# Designing a minibinder against ribosomal RNA large subunit methyltransferase H

A tryptophan, with its broad double ring, is the most distinctive residue of this site, where it has both greasy and charged neighbors. The target is ribosomal RNA large subunit methyltransferase H from an unclassified gammaproteobacterium, and the binder is a 78-residue helical miniprotein. Every structure and binding effect described here is computed; nothing is measured.

Target sequence: MVEICIISVSSRQPDWISDGFTSYATRLKSNYKIQLLDVPILTRSKNMNLETAIEKEGQLVLKKIPNNAFVIALDALGESFDTNQLANNLRSWTEFKKIFFLIGGPDGLSEACLTRADKIWSLSSLTFPHGLVRILVIESLYRAYSINLGHPYHRI

Starting binder: DESRLLLFAKAYEALQNGDEEKAEELLRKIKEKIKNTDFEELEIQREIISYLARKIAENSDNPAAKEIYEDLKKIFSQ

Predicted complex (target, then binder):
């Protein structure tokens, strides 16, 4: 079974975000092993500036990525995909058995994470509330999966 | 065409950035999408879109924001 893992640099999220993620993840679990891993946002202080915190957050993310995983980083400057393109990509990506999506914290992903990525994906040119991105990712994947199955959900 | 969830997220972001004109435009698009969607399809997203609609209505004096929230409450109370 192909593994899809979402790693998010994030603080603790309210229950409705967790419930929203789970509702879509459950619909994918018949065909994929779905995991969500949170990496803590490191406190910016006089002992840890912004750049150092982002880099350390990135090293925590990278530790969770197997060497043989196909990695997609979420970044506003990345490539945009329409729903059909994402469906085609999902079919291709599943050949790697392990697919990892990286979501940065409020200040974005580290340079090291972007360098590790095999693809950089932009959901939108706009920034979103940090905790919502995981729901947007998993919903987008379910919509793409629905196209690949011929299920009508993708038209909603 | 953009998903309903993405439109809600963009409207929320526009309001947080103080861009009322963009928020108004996105709210009109949301209202059209809700009107054209069957109840079963809306139910899949119930908790997410109800939360976002409530937050948008709480953070805007725009009548469309309140109308969307009230419409959703009626739909889900059936």
């Amino acid at each position: 079974m192909v593994e899809i893992c979402i790693i998010s640099v994030s603080s603790r999220q309210p229950d409705w975000i967790s419930d929203g993620f789970t509702s879509y993840a459950t619909r994918l679990k018949s065909n994929y092993k779905i995991q969500l891993l949170d990496v803590p946002i490191l406190t910016r202080s006089k002992n840890m500036n912004l750049e150092t915190a982002i880099e350390k957050e990135g090293q925590l993310v990278l530790k969770k990525i197997p060497n043989n995983a196909f990695v997609i980083a979420l970044d506003a400057l990345g490539e945009s995909f329409d729903t059909n393109q994402l469906a085609n990509n999902l079919r291709s990506w599943t050949e790697f058995k392990k697919i990892f999506f990286l979501i940065g914290g409020p200040d974005g992903l580290s340079e090291a994470c972007l360098t590790r990525a095999d693809k950089i994906w932009s959901l939108s040119s706009l920034t979103f509330p940090h905790g919502l991105v995981r729901i947007l990712v998993i919903e987008s994947l379910y919509r793409a999966y629905s196209i690949n199955l011929g299920h009508p959900y993708h038209r909603i | 065409d953009e998903s309903r969830l993405l439109l809600f997220a963009k409207a929320y972001e526009a309001l947080q950035n103080g861009d009322e004109e963009k928020a108004e435009e996105l709210l009109r698009k949301i209202k059209e999408k809700i009107k054209n969607t069957d109840f079963e399809e809306l139910e899949i997203q119930r908790e997410i879109i109800s939360y976002l609609a409530r937050k948008i209505a709480e953070n805007s004096d725009n009548p469309a924001a309140k109308e969307i929230y009230e419409d959703l409450k009626k739909i889900f109370s059936q």

Each variant is built on the best design so far, called the reference. Edited positions always belong to the binder.

## Variant 1

Q: Which is predicted to bind more tightly, the reference or a variant with L to F at position 6, Y to F at position 12 and E to Q at position 41?

A: Neither; they look equivalent in the prediction. The starting design has no dependable placement on the target. In the variant, F6 in helix 1 rests against target L123, L136 and S140, F12 grazes target P129, and Q41 in helix 3 meets target I156. These contacts bring no net gain, and the edits are dropped.

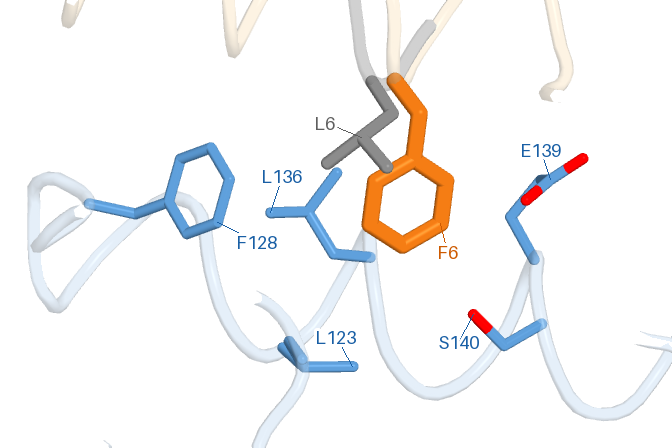
L to F at position 6, with the old side chain gray, the new one orange, and target L123, F128, L136, E139 and S140 blue. Here and below, any dashes link polar atoms that lie close in one sampled model; only those that persist from model to model count as bonds in the text.

## Variant 2

Q: Is it correct to say that L to Y at position 6 outperforms the reference?

A: Incorrect; predicted performance is on par. Neither version docks convincingly, so contacts cannot tell us how tyrosine suits this helix 1 position. Leucine stays.

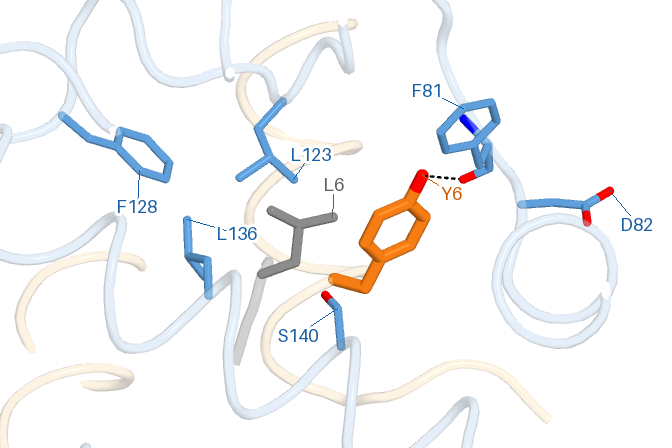
L to Y at position 6, with target F81, D82, L123, F128, L136 and S140.

## Variant 3

Q: What does K to R at position 22 do to predicted target engagement?

A: Probably nothing, according to the model. The edit keeps a positive charge in helix 2, and R22 finds no lasting partner on the target. It is not adopted.

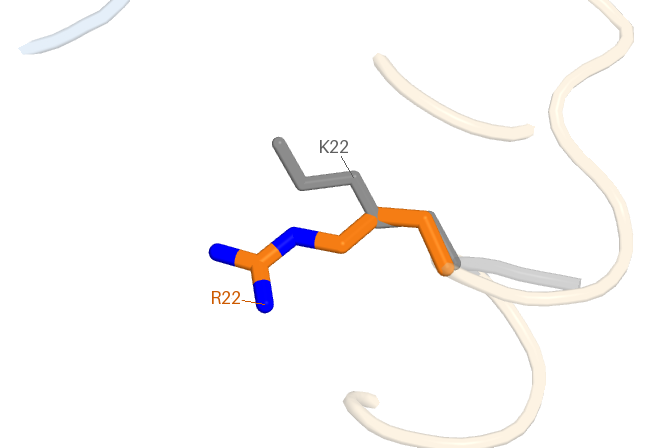
K to R at position 22, with the old binder laid onto the new pose and no target residue near enough to draw.

## Variant 4

Q: Compare L to E at position 5 with the reference: which is expected to bind more tightly?

A: The reference is predicted to. Both placements are uncertain, so no particular contact can be blamed. Trading a greasy helix 1 side chain for a charged one may remove useful hydrophobic surface. L5 remains.

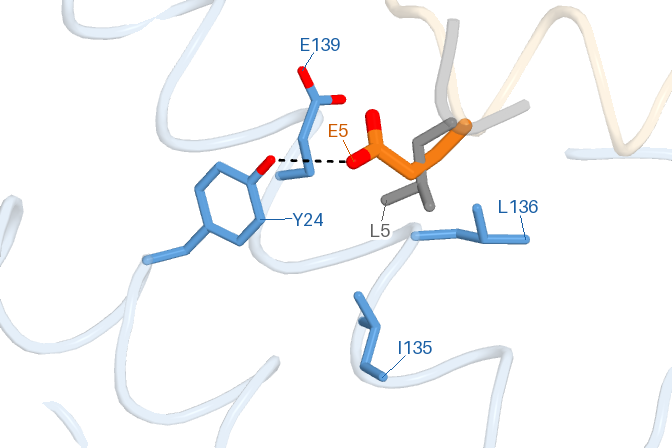
L to E at position 5, with target Y24, I135, L136 and E139.

## Variant 5

Q: Does S to E at position 3 outperform the reference?

A: No; it underperforms in the prediction and is discarded. Position 3 lies in the loop just before helix 1. With neither design reliably docked, contacts offer no explanation.

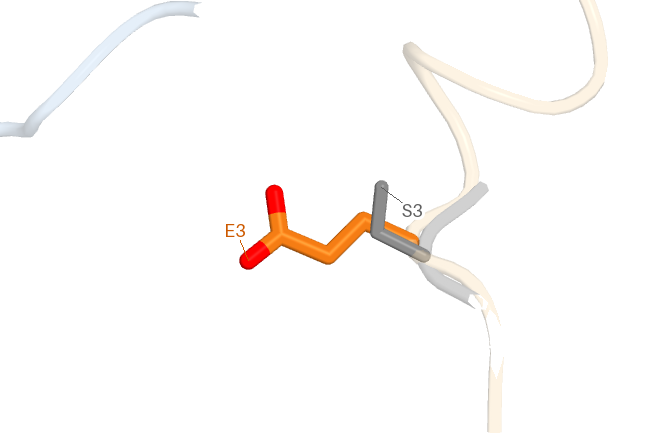
S to E at position 3, with the old binder laid onto the new pose and no target residue within drawing range.

## Variant 6

Q: What is the predicted consequence of I to T at position 48?

A: Probably stronger engagement, and this variant becomes the reference. The previously unsettled binder now has a modelled placement, with T48 in helix 3 against target I135. Threonine is branched like isoleucine but smaller and more polar, which may let the helix sit closer.

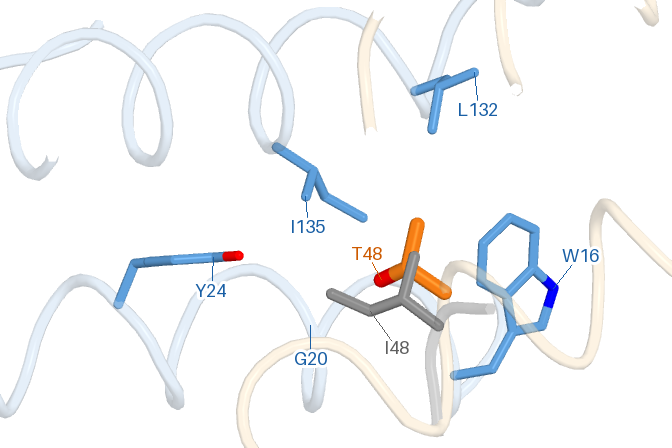
I to T at position 48, with target W16, G20, Y24, L132 and I135.

## Variant 7

Q: Which is predicted to bind more tightly, the reference or a variant with L to A at position 5, Q to S at position 45 and Y to F at position 51?

A: The reference, by a large predicted margin. Its L5 nestles against target I135, L136 and E139. In helix 3, Q45 hydrogen-bonds to target Y24 and Y153, and Y51 leans on target W16. The variant loses its dependable placement and is rejected. Alanine and serine may be too short to reach those partners, but no single edit can be blamed.

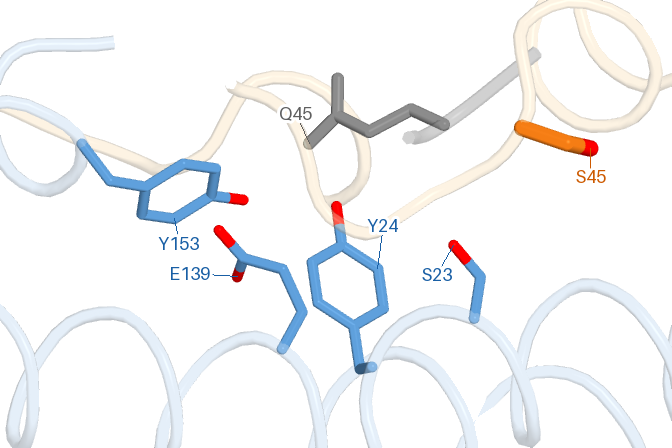
Q to S at position 45, with the variant laid onto the earlier design's pose beside target S23, Y24, E139 and Y153.

## Variant 8

Q: Is it correct that K to L at position 10 outperforms the reference?

A: Incorrect; the two are predicted to be level. Both side chains reach from helix 1 to target L126 and F128, suggesting that lysine's carbon stem already does leucine's job. Elsewhere, binder E47 gains contact with target D19, while binder R4 and T37 leave target I156 and binder A9 leaves target L136. K10 stays.

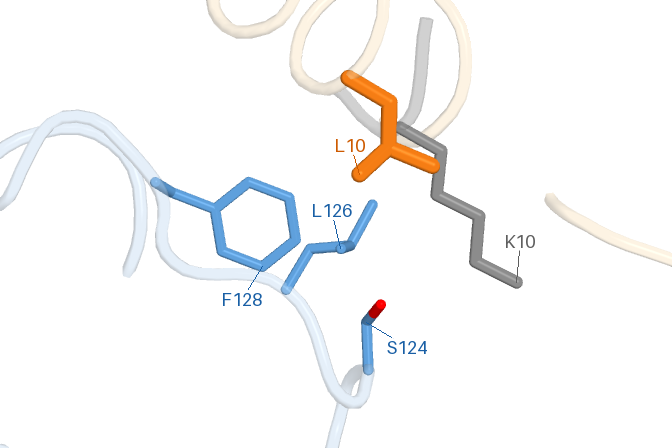
K to L at position 10, with target S124, L126 and F128.

## Variant 9

Q: On the present reference, how is S to E at position 3 expected to affect engagement?

A: It probably weakens it, so serine is kept. S3 hydrogen-bonds to target R143, whereas E3 lies against that arginine and forms a salt bridge. The attractive charge pair does not explain the decline. Serine often caps the start of a helix, and losing such a cap could account for both this result and variant 5.

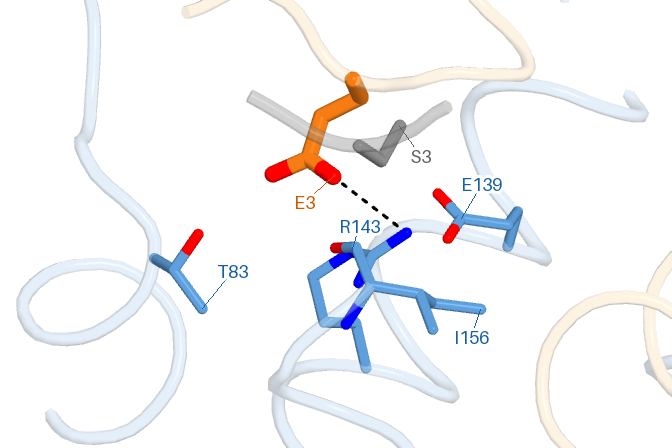
S to E at position 3, with target T83, E139, R143 and I156.

## Variant 10

Q: Which is predicted to bind more tightly, the reference or a variant with S to E at position 3, A to V at position 14 and Q to Y at position 45?

A: The reference is expected to, by far, and it stands. Its S3 hydrogen-bonds to target R143 and its Q45 to target Y24 and Y153, while A14 in helix 1 has no regular target partner. The variant no longer docks convincingly. Tyrosine may crowd the space glutamine fills, but E3 is already unfavorable alone and the effect of V14 is unknown.

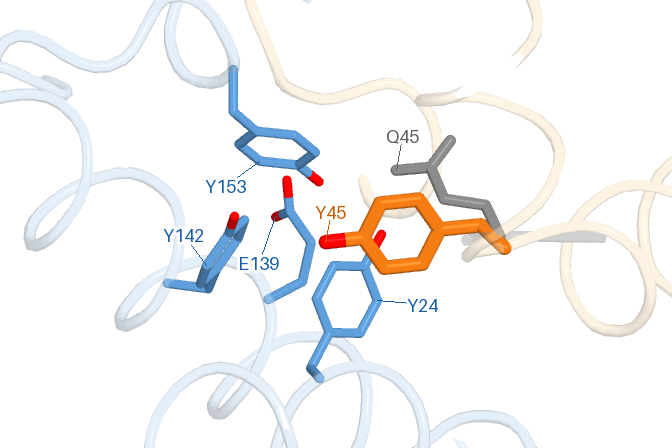
Q to Y at position 45, with the variant laid onto the earlier design's pose beside target Y24, E139, Y142 and Y153.

## Variant 11

Q: Does T to V at position 37 outperform the reference?

A: No; computed performance is about equal. T37, in a binder loop, touches target I156, while the similarly shaped valine makes no persistent contact. That touch seems dispensable, and the reference is unchanged.

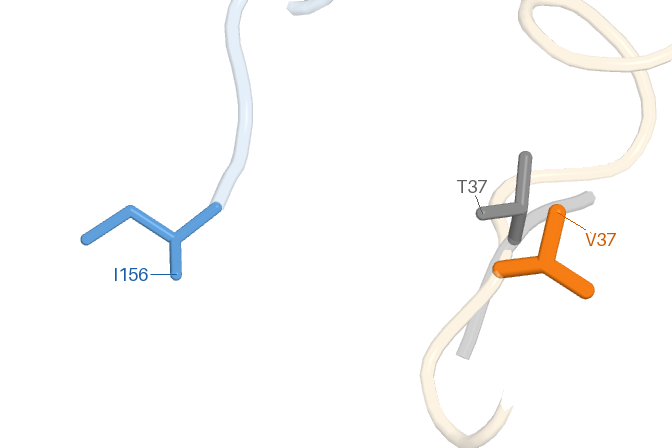
T to V at position 37, with target I156.

## Variant 12

Q: What follows for modelled engagement from L to F at position 6 alone?

A: Probably stronger engagement, and the edit is carried forward. L6 touches target F128; F6 keeps that contact and extends to target L123 and L136. The larger ring plausibly fills this hydrophobic patch better. Variant 1 shows no gain with the same edit, but it has other edits and lacks T48, so context appears to matter.

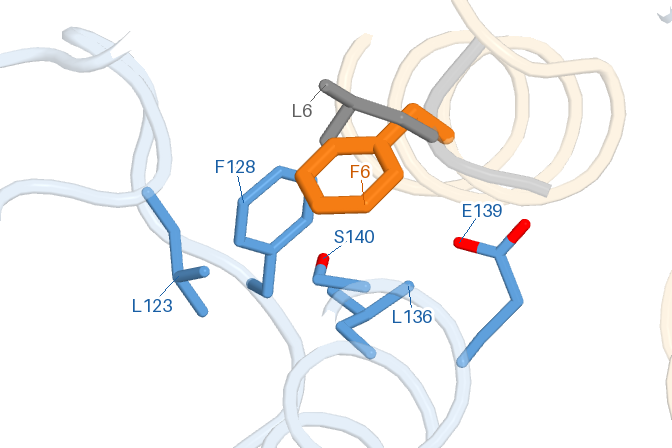
L to F at position 6, with target L123, F128, L136, E139 and S140.

## Variant 13

Q: Compare R to P at position 4 with the reference: which is expected to bind more tightly?

A: The variant, by a large predicted margin, so it becomes the reference. R4 only brushes target I156 and P4 has no consistent target contact, so contacts do not explain the gain. Proline is well suited to the first turn of a helix, and it may steady the start of helix 1.

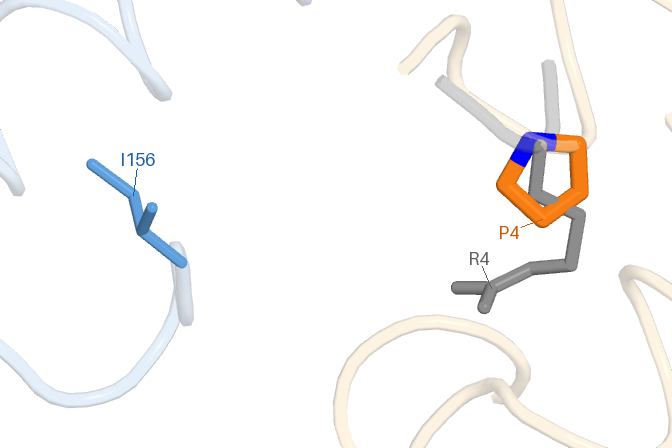
R to P at position 4, with target I156.

## Variant 14

Q: Is it correct to say that E to L at position 41 outperforms the reference?

A: Incorrect; it is predicted to underperform, and E41 stays. Glutamate forms a salt bridge with target R143 and rests on target Y153, despite the like charge of target E139 nearby. Leucine touches target P152 instead. Binder P4 and T37 gain contact with target I156, and binder Q45 gains a hydrogen bond to target E139. However, binder S3 loses its hydrogen bond to target E139, L5 its contact with target I135, and I44 its backbone hydrogen bond to target S23. This polar spot seems to suit leucine poorly.

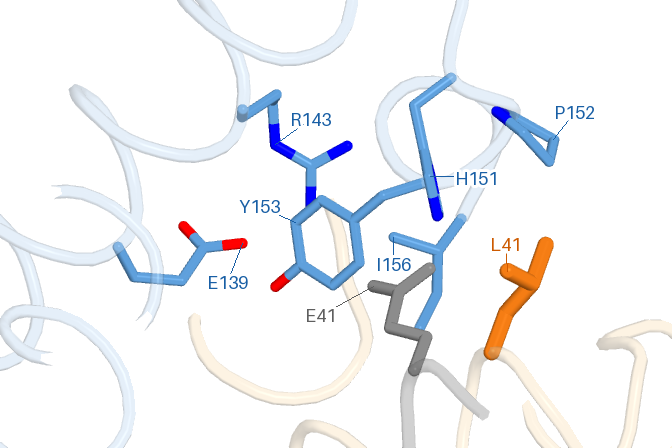
E to L at position 41, with target E139, R143, H151, P152, Y153 and I156.

## Variant 15

Q: What is the predicted combined consequence of E to R at position 13, F to L at position 39 and E to K at position 47?

A: Probably stronger engagement, and all three edits are kept. In helix 1, R13 gives up glutamate's hydrogen bond to target T127 but still lies along target F128 and P129. In helix 3, position 39 stays clear of the target, while K47 forms a salt bridge with target D19 where E47 has no steady partner. Matching that negative charge is a plausible benefit, though no variant isolates it.

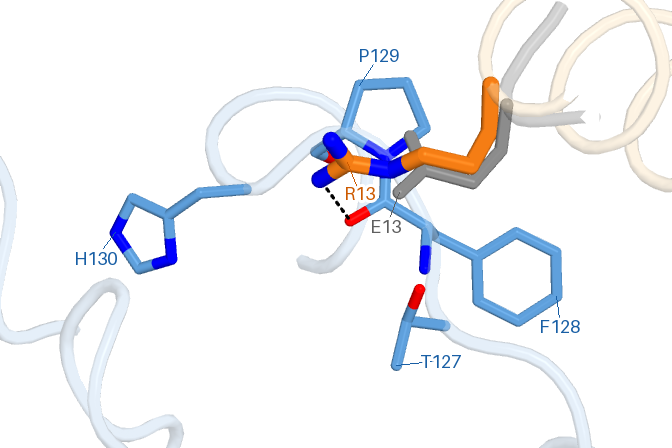
E to R at position 13, with target T127, F128, P129 and H130.

## Variant 16

Q: Which is predicted to bind more tightly, the reference or a variant with L to F at position 5, F to R at position 6 and Y to E at position 12?

A: The reference, with a wide predicted lead. The variant docks differently and is rejected. F5 adds target Y24 to leucine's partners. R6 hydrogen-bonds to the backbone of target F81 and still touches target L123, but abandons target F128 and L136. E12 trades tyrosine's contact with target P129 for target F128 and a hydrogen bond to target T127. Putting charges on a greasy face may be costly, though the edits cannot be separated.

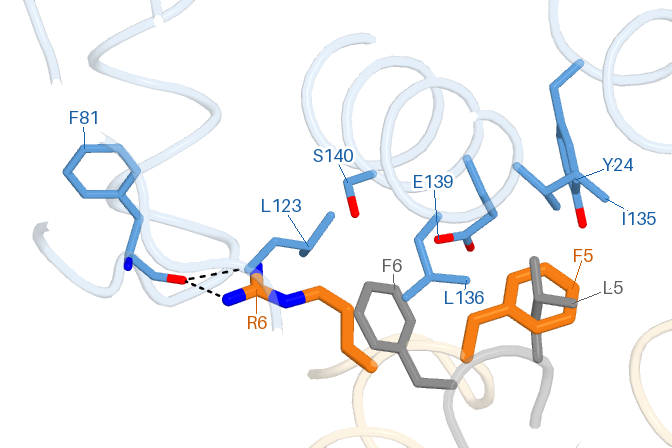
F to R at position 6 and L to F at position 5, with target Y24, F81, L123, I135, L136, E139 and S140.

## What the target wants

The best design overall is variant 15, which carries P4, F6, R13, L39, K47 and T48. It has a confidently modelled interface and is predicted to bind far better than the start.

Final binder: DESPLFLFAKAYRALQNGDEEKAEELLRKIKEKIKNTDLEELEIQRKTISYLARKIAENSDNPAAKEIYEDLKKIFSQ

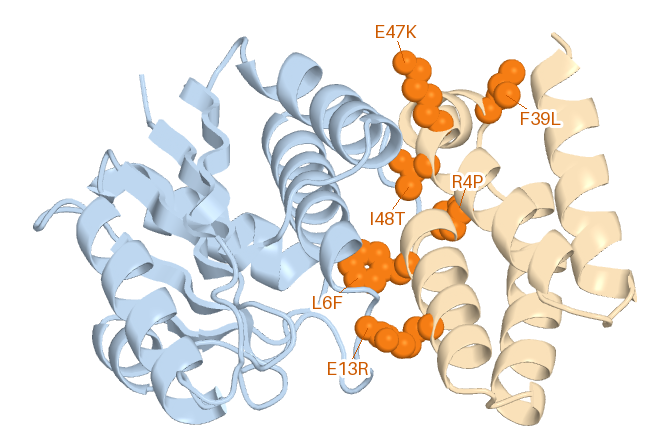
The final complex, with the target pale blue, the binder pale orange and side chains that differ from the start as orange spheres.

The predictions favor a hydrophobic face on binder helix 1, with leucine at position 5 against target I135 and L136, and phenylalanine at position 6 against target L123, F128 and L136. Binder A9, K10, Y12 and R13 extend this face over the target loop around F128 and P129. Ahead of it, serine at position 3 and proline at position 4 are favored, perhaps for shaping the helix.

On helix 3, the models favor a small threonine at position 48, which finally rests on target W16 alongside binder Y51 and L52. Binder I44 lies among target S23, Y24, R27, Y142 and Y153, and Q45 hydrogen-bonds to target Y24 and Y153. Opposite charges complete the interface: binder E41 pairs with target R143, K47 with target D19, and loop residue D38 with target R155.

The predictions disfavor glutamate at positions 3 and 5 and leucine at position 41. More tentatively, since these edits come only in combinations, they argue against arginine at position 6 and against shrinking or enlarging L5 and Q45.